Substitutions in a nanobody against a DUF4351 domain protein

The target, a DUF4351 domain-containing protein from Archangiaceae: MRSYGEELIEQGRQQGLEQGLVRGREEGLARGRAESLLRILALRGIHVEEGARQRILDCTDVDTLDGWFDRALQATTLSEVLDGGAHASRRKDS

The starting nanobody: QVQLQESGGGLVQAGGSLRLSCAASGSVSSIEVAGWYRQAPGKQREFVAISNSRVAAYAGSVKGRFTISRDNAKNTVYLQMNSLEPEDTAVYYCNVLVDNQLYWGQGTQVTVSA

Predicted starting complex, target first:
Amino acid sequence: MRSYGEELIEQGRQQGLEQGLVRGREEGLARGRAESLLRILALRGIHVEEGARQRILDCTDVDTLDGWFDRALQATTLSEVLDGGAHASRRKDS
Amino acid sequence: QVQLQESGGGLVQAGGSLRLSCAASGSVSSIEVAGWYRQAPGKQREFVAISNSRVAAYAGSVKGRFTISRDNAKNTVYLQMNSLEPEDTAVYYCNVLVDNQLYWGQGTQVTVSA
């Protein structure tokens, strides 16, 4: 019979593994979205300077990226795409 | 790898309609974005229409006359062109975004006579 302490350690390990797999998939989806957004911005002729490019690639919130994606189809400027997103909380722009 | 084949172009009188098709084949997982561009003789290629699953946008010169649509079961993108004008004469190209890569078709000629 496994001790109480041994049960808690195994449960923690299984929960950590499950959380890591979920987080990894979410980050992969966000990275793919960010890369596709950059391709669409280039296709639309909207210039993306290096700082904004990095902000887009660093975004891990897929809902934010999807909103930017939809605006990129209709926008003429980068600020029209990125304005109103939730990125500031991650990057702390002063 | 994705290959695109446009069809449906041709000669039409002003005021007429055409429907362009763009069939995607190969390793097509899903079409995230589809677009139509055109190039008239002596001009730069210009944007016509673009869409994803939620929104569509059009160049001002075609808004209200052209409609982009798609059939995901057939991996085919369409451009319905109504009320055609001689200024719409061009080679029309489709493009798609699949797996973070852009693919372009070879183009189909549309000629609108007065």
């Amino acid at each position: 019979m496994r001790s109480y302490g041994e049960e808690l350690i195994e449960q923690g390990r299984q929960q950590g593994l499950e959380q890591g797999l979920v987080r990894g998939r979410e980050e992969g989806l966000a990275r793919g979205r960010a890369e596709s957004l950059l391709r669409i911005l280039a296709l639309r002729g909207i210039h993306v300077e290096e700082g904004a490019r990095q902000r887009i690639l660093d975004c891990t919130d897929v809902d934010t990226l999807d909103g930017w994606f939809d605006r990129a189809l209709q926008a003429t400027t980068l600020s029209e795409v990125l304005d109103g997103g939730a990125h500031a909380s991650r990057r702390k722009d002063s | 790898q994705v290959q695109l084949q446009e069809s449906g172009g041709g000669l039409v009188q002003a005021g007429g309609s055409l429907r362009l098709s763009c069939a995607a084949s190969g390793s097509v997982s899903s079409i995230e974005v589809a677009g139509w561009y055109r190039q008239a003789p002596g001009k730069q290629r210009e944007f016509v229409a673009i869409s994803n699953s939620r929104v569509a946008a059009y160049a001002g010169s075609v808004k209200g006359r052209f409609t982009i649509s798609r059939d995901n079961a057939k991996n085919t993108v369409y451009l319905q062109m109504n009320s055609l004008e001689p200024e719409d004469t061009a080679v029309y190209y489709c493009n798609v975004l699949v797996d973070n890569q852009l693919y372009w078709g070879q183009g189909t000629q549309v000629t609108v006579s007065a």

The site is helical, spanning Gly32 to Arg44 and Asp66 to Gln74 of the target. Numbering is sequential along each chain, not by an antibody scheme. All structures and binding outcomes here are computed estimates, and none has been measured. Each step alters the parent, the best design so far, which changes only where stated.

1. Q: Binder Ile50, in CDR2, rests against target Leu73. Would Ile50Tyr be predicted to mature affinity?

A: No, predicted affinity erodes sharply. No reliable binding pose emerges, perhaps because the aromatic ring is too bulky for the space beside Leu73.

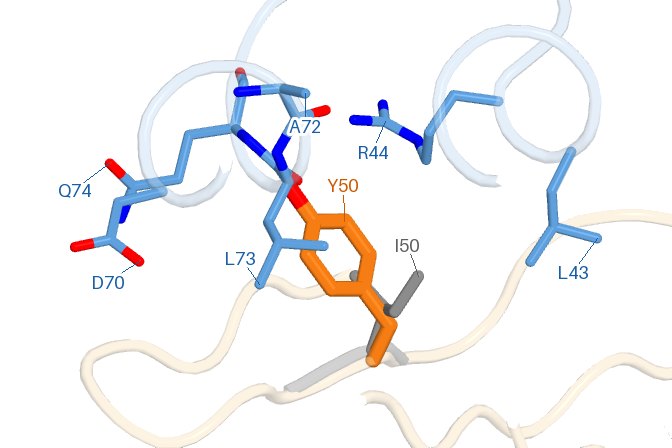
Ile50Tyr overlaid on the parent's pose near target Leu43 and Leu73, with the old side chain gray, the new one orange and target residues blue. Dashes in these pictures mark polar contacts in a single prediction; the text goes by what most predictions agree on, which may be fewer bonds.

2. Q: Binder Asn52, in CDR2, hydrogen-bonds to target Asp70 and touches Leu73. How is modelled binding affected by Asn52Glu?

A: Very negatively. The model cannot place the variant with confidence. Glutamate is longer and would bring negative charge close to Asp70, and either could hurt.

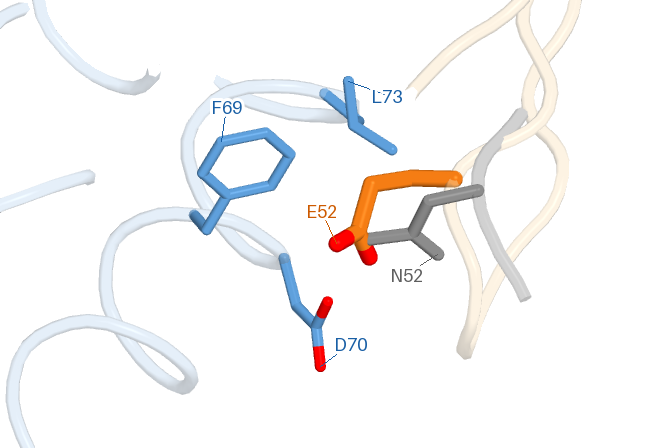
Asn52Glu on the parent's pose, with target Phe69, Asp70 and Leu73.

3. Q: Binder Arg54, in CDR2, lies against target Asp70, forms a salt bridge with it and hydrogen-bonds to the Asp66 backbone. Could Arg54Leu boost predicted binding?

A: No, it likely reduces binding greatly. The pose becomes uncertain. Leucine's side chain can make neither polar interaction, which suggests this acidic patch needs a charged or polar partner.

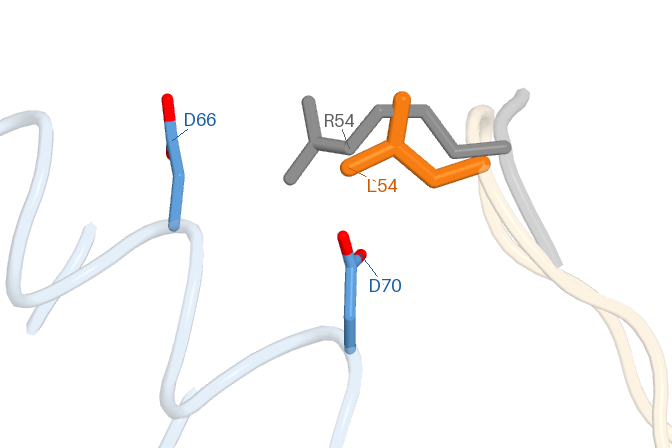
Arg54Leu on the parent's pose, with target Asp66 and Asp70.

4. Q: Binder Leu97, in CDR3, contacts target Ser36. Predicted gain, loss or no change from Leu97Gln?

A: A loss. No dependable pose is found. A polar amide probably suits this spot less well than leucine's hydrocarbon.

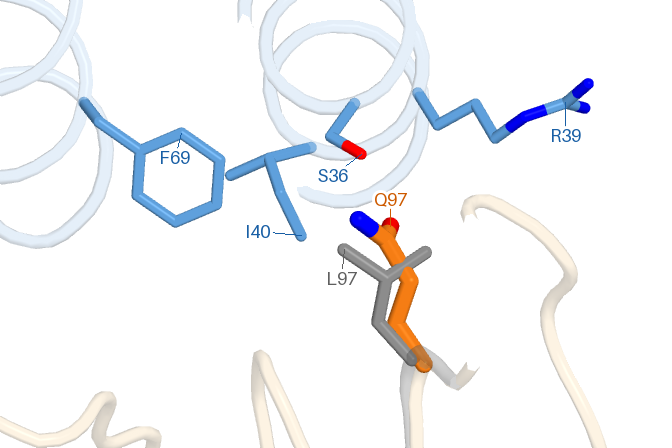
Leu97Gln on the parent's pose, with target Ser36, Arg39, Ile40 and Phe69.

5. Q: Binder Asn52 still meets target Asp70 and Leu73. Would Asn52Gln be expected to mature affinity?

A: No, expected affinity falls steeply. The docking is again uncertain. Glutamine keeps the neutral amide but adds a carbon, so length, even without charge, seems to be a problem.

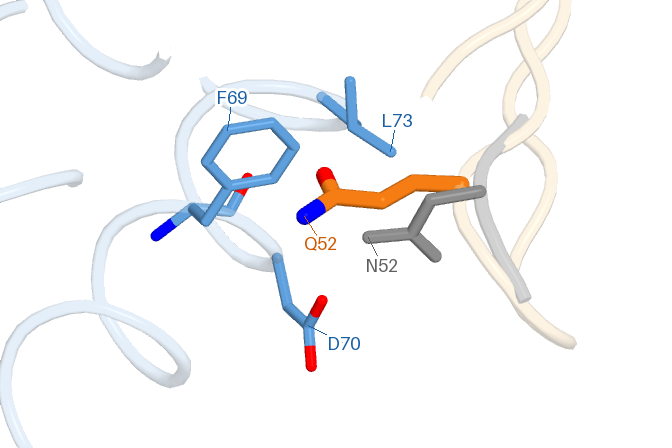
Asn52Gln on the parent's pose, with target Phe69, Asp70 and Leu73.

6. Q: Binder Asn52 meets target Asp70 and Leu73. In CDR3, binder Asn100 touches target Gly32 and hydrogen-bonds to Ser36 and, through its backbone, Arg39, while binder Gln101 has no stable contact. How is predicted binding affected by Asn52Lys/Asn100Thr/Gln101Trp?

A: It suffers badly. No trustworthy pose results. Another long residue at binder position 52 fits the earlier losses, but no single substitution can be blamed.

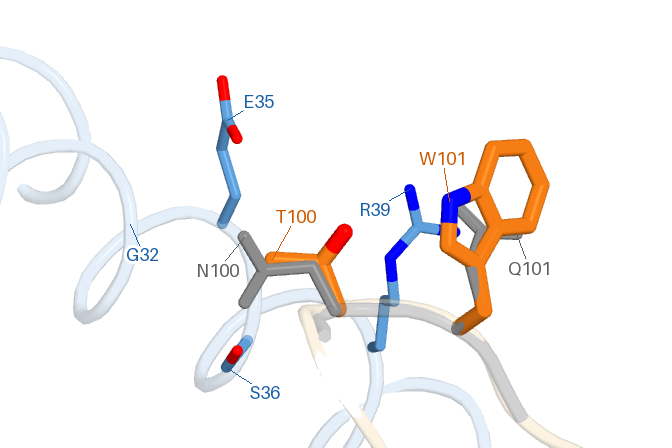
Asn100Thr and Gln101Trp on the parent's pose, with target Gly32, Ser36 and Arg39.

7. Q: Binder Asn100 reaches target Gly32, Ser36 and Arg39. Could Asn100His boost modelled binding?

A: Yes, it likely does, and this becomes the parent. Histidine keeps those contacts and adds a hydrogen bond to the Gly32 backbone. Its ring may reach a backbone left accessible by glycine's lack of a side chain.

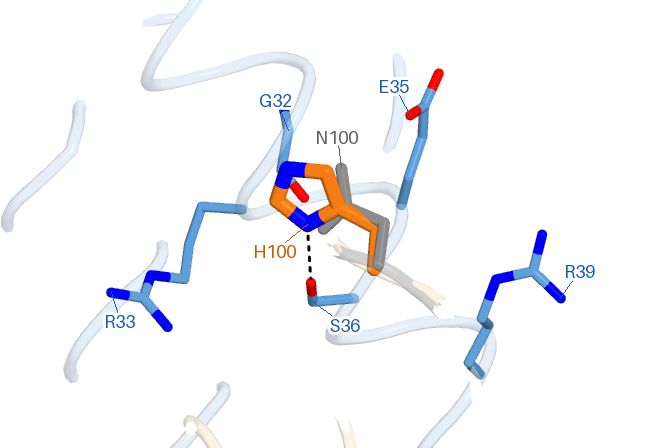
Asn100His with target Gly32, Ser36 and Arg39.

8. Q: Binder Leu97 now nestles against target Ser36, Arg39 and Ile40. Computed gain, loss or no change from Leu97Thr?

A: A large loss. The model settles on no clear pose. Threonine is shorter and more polar, and probably cannot cover the same surface.

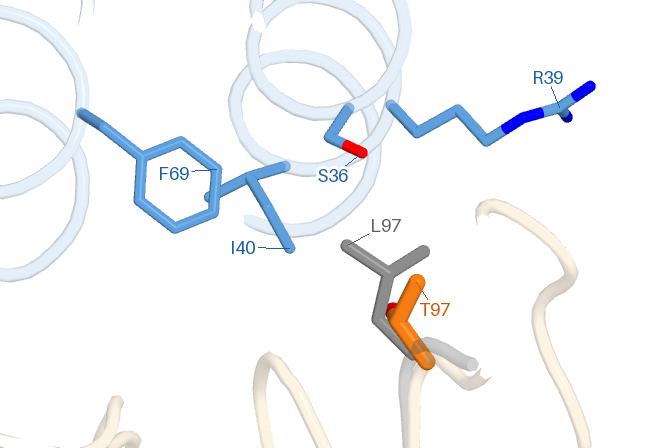
Leu97Thr on the parent's pose, with target Ser36, Arg39, Ile40 and Phe69.

9. Q: Binder Val33, in CDR1, sits against target Ile40 and Phe69. Would Val33Thr count as affinity-maturing in the model?

A: Yes, predicted affinity improves, giving a new parent. Threonine, similar to valine in shape, keeps both contacts, and binder Leu97 now also reaches target Phe69. Slightly better packing may be responsible, though the contacts show no role for the hydroxyl.

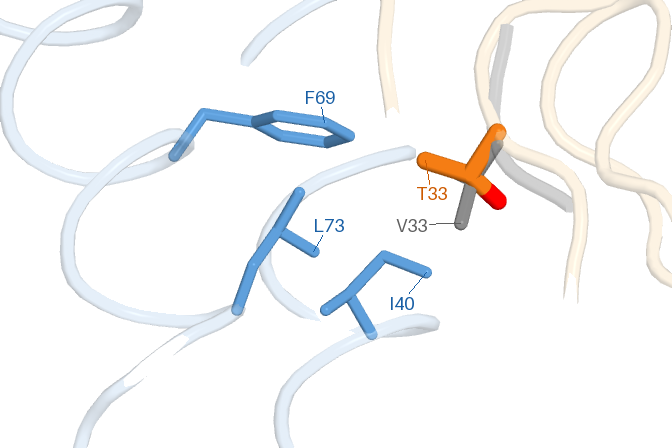
Val33Thr with target Ile40, Phe69 and Leu73.

10. Q: Binder Thr33 touches target Ile40 and Phe69. How is predicted binding affected by Thr33Ile?

A: Strongly for the worse. Isoleucine keeps both contacts and adds target Leu73, but binder Arg54 no longer lies against target Asp70. The extra bulk may nudge CDR2 out of place.

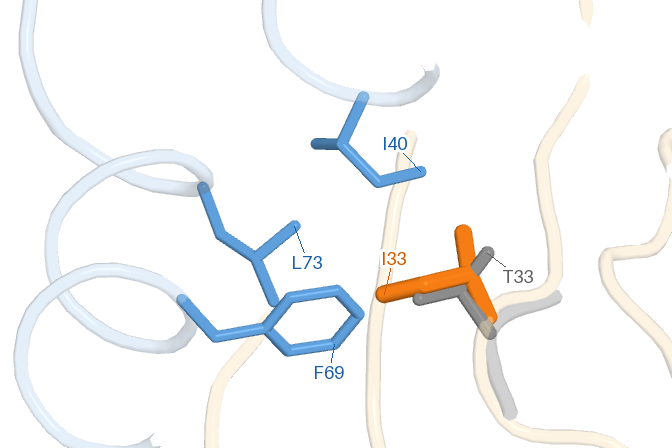
Thr33Ile with target Ile40, Phe69 and Leu73.

11. Q: Binder Leu97 lies among target Ser36, Arg39, Ile40 and Phe69. Could Leu97Gly strengthen computed binding?

A: No, it likely weakens it considerably. The placement is unreliable. Removing the side chain presumably leaves a gap and loosens the loop.

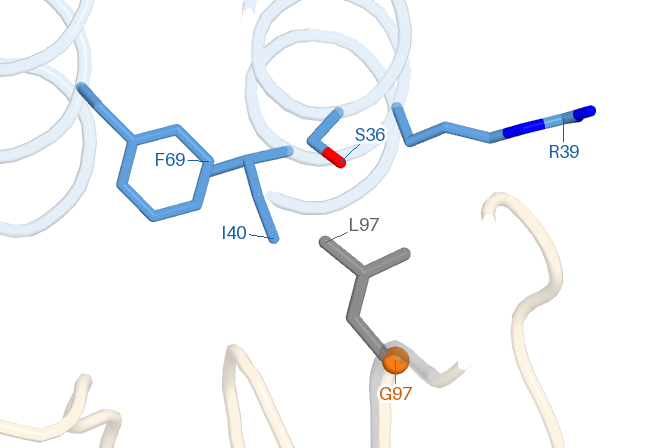
Leu97Gly on the parent's pose, with target Ser36, Arg39, Ile40 and Phe69.

12. Q: Binder Thr33 and Leu97 share target Ile40 and Phe69, Leu97 also meets Ser36 and Arg39, and binder Gln101 grazes Arg39. Predicted gain, loss or no change from Thr33Asn/Leu97Met/Gln101Glu?

A: A heavy loss. Asn33 keeps its contacts, Met97 loses target Phe69, and Glu101 forms a salt bridge with target Arg39. Binder Ile50 and Leu102 gain contact with target Ile40 and Arg39 respectively, while binder Tyr37 loses a hydrogen bond to the target's Leu43 backbone. Disturbed packing may outweigh the salt bridge, but the substitutions' effects are entangled.

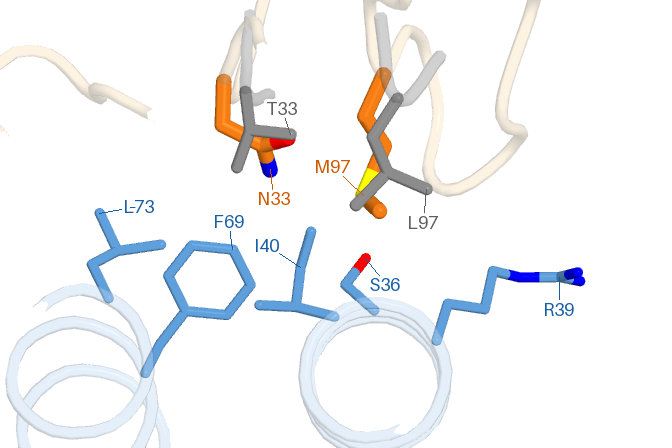
Leu97Met and Thr33Asn with target Ser36, Arg39, Ile40 and Phe69.

13. Q: In the binder's CDR2, Val55 contacts target Asp70 and Leu73, and Ala57 contacts target Gln74. Binder Asn95, in CDR3, brushes target Leu43. Would Val55Ala/Ala57Ile/Asn95Tyr be predicted to mature affinity?

A: No, predicted affinity drops markedly. No convincing pose appears. Lost packing at binder position 55 or crowding at either of the others could explain it.

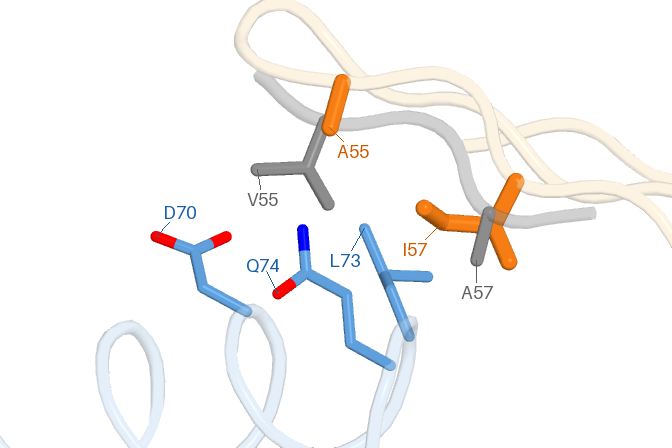
Ala57Ile and Val55Ala with target Asp70, Leu73 and Gln74.

14. Q: Binder Leu97 still covers target Ser36, Arg39, Ile40 and Phe69. How is modelled binding affected by Leu97Glu?

A: Very negatively. The variant has no well-defined pose. Although Arg39 offers an opposite charge, burying a carboxylate beside Ile40 and Phe69 is probably too costly.

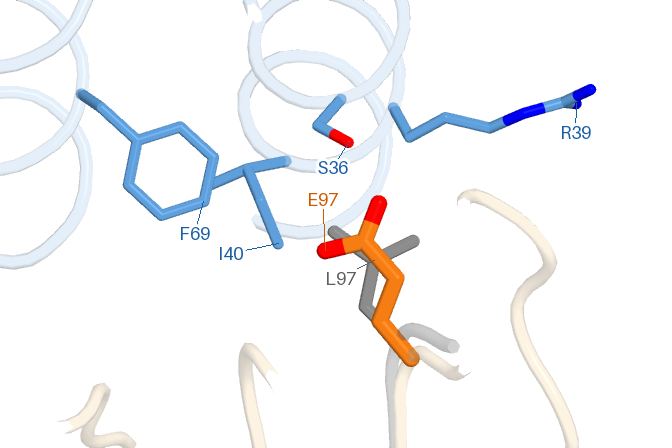
Leu97Glu on the parent's pose, with target Ser36, Arg39, Ile40 and Phe69.

15. Q: Binder Gln101 makes only glancing contact with target Arg39. Could Gln101Glu alone boost predicted binding?

A: No, binding likely stays about level, so the parent stands. Glutamate also just skims Arg39, without the salt bridge seen in step 12. That step's loss therefore probably involves the substitutions at binder position 33, 97 or both.

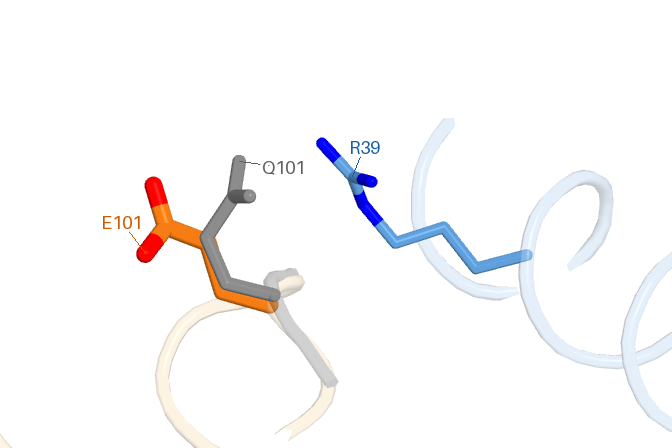
Gln101Glu with target Arg39.

16. Q: Binder Leu102, in CDR3, leans on target Leu43. Computed gain, loss or no change from Leu102Gln?

A: A major loss. The pose is left in doubt. Binder framework residues Tyr37 and Trp104 also meet Leu43, and an amide likely disrupts this hydrophobic cluster.

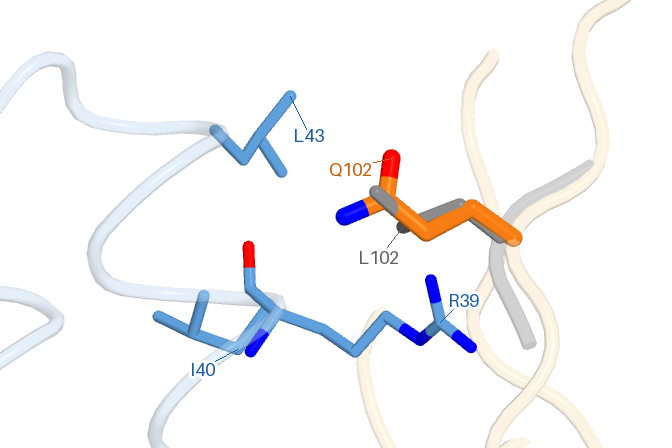
Leu102Gln on the parent's pose, with target Arg39, Ile40 and Leu43.

17. Q: Binder Asn52 hydrogen-bonds to target Asp70 and touches Phe69 and Leu73. Also in CDR2, binder Ala56 brushes target Gln74, and binder Ala57 rests on it. Would Asn52Ser/Ala56Thr/Ala57Asn be expected to mature affinity?

A: Yes, expected affinity rises, and all three are carried forward. Ser52 gives up the Asp70 bond and only grazes Leu73, while Thr56 still just brushes Gln74. Asn57 keeps the Gln74 contact and adds a hydrogen bond to the Leu73 backbone. That bond may help, as may a smaller residue at binder position 52, but neither is tested alone.

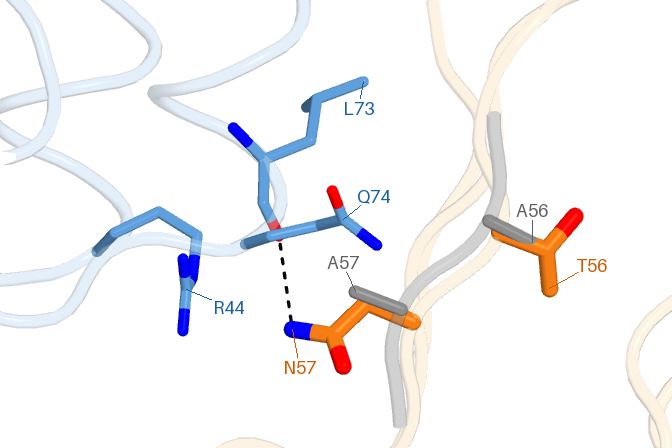
Ala57Asn and Ala56Thr with target Arg44, Leu73 and Gln74.

The best design carries Val33Thr/Asn52Ser/Ala56Thr/Ala57Asn/Asn100His. It has a confidently modelled interface and is predicted to bind far better than the starting nanobody.

Its sequence: QVQLQESGGGLVQAGGSLRLSCAASGSVSSIETAGWYRQAPGKQREFVAISSSRVTNYAGSVKGRFTISRDNAKNTVYLQMNSLEPEDTAVYYCNVLVDHQLYWGQGTQVTVSA

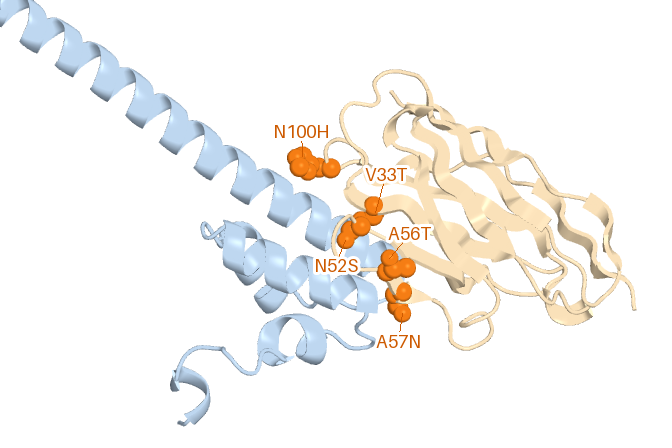
The whole final complex, with the target pale blue, the binder pale orange and side chains that differ from the start as orange spheres.

Against this target, the predictions favor a closely fitted hydrophobic center. Target Ile40 and Phe69 are best met by binder Leu97 and a small branched residue at position 33, with threonine ahead of valine. Target Leu43 takes binder Leu102, supported by Tyr37 and Trp104, and target Leu73 takes binder Ile50 and Val55.

Around that center they favor polar partners: binder Arg54 for target Asp70, and binder His100 for target Gly32, Ser36 and Arg39. Binder Asn57 bonds to the target's Leu73 backbone, though its benefit is seen only together with Ser52 and Thr56. Binder position 101 accepts glutamine or glutamate.

On the binder, the predictions argue against extra bulk at positions 33 and 50, side chains longer than asparagine at 52, losing the arginine at 54, glycine or polar residues at 97, and a polar amide at 102.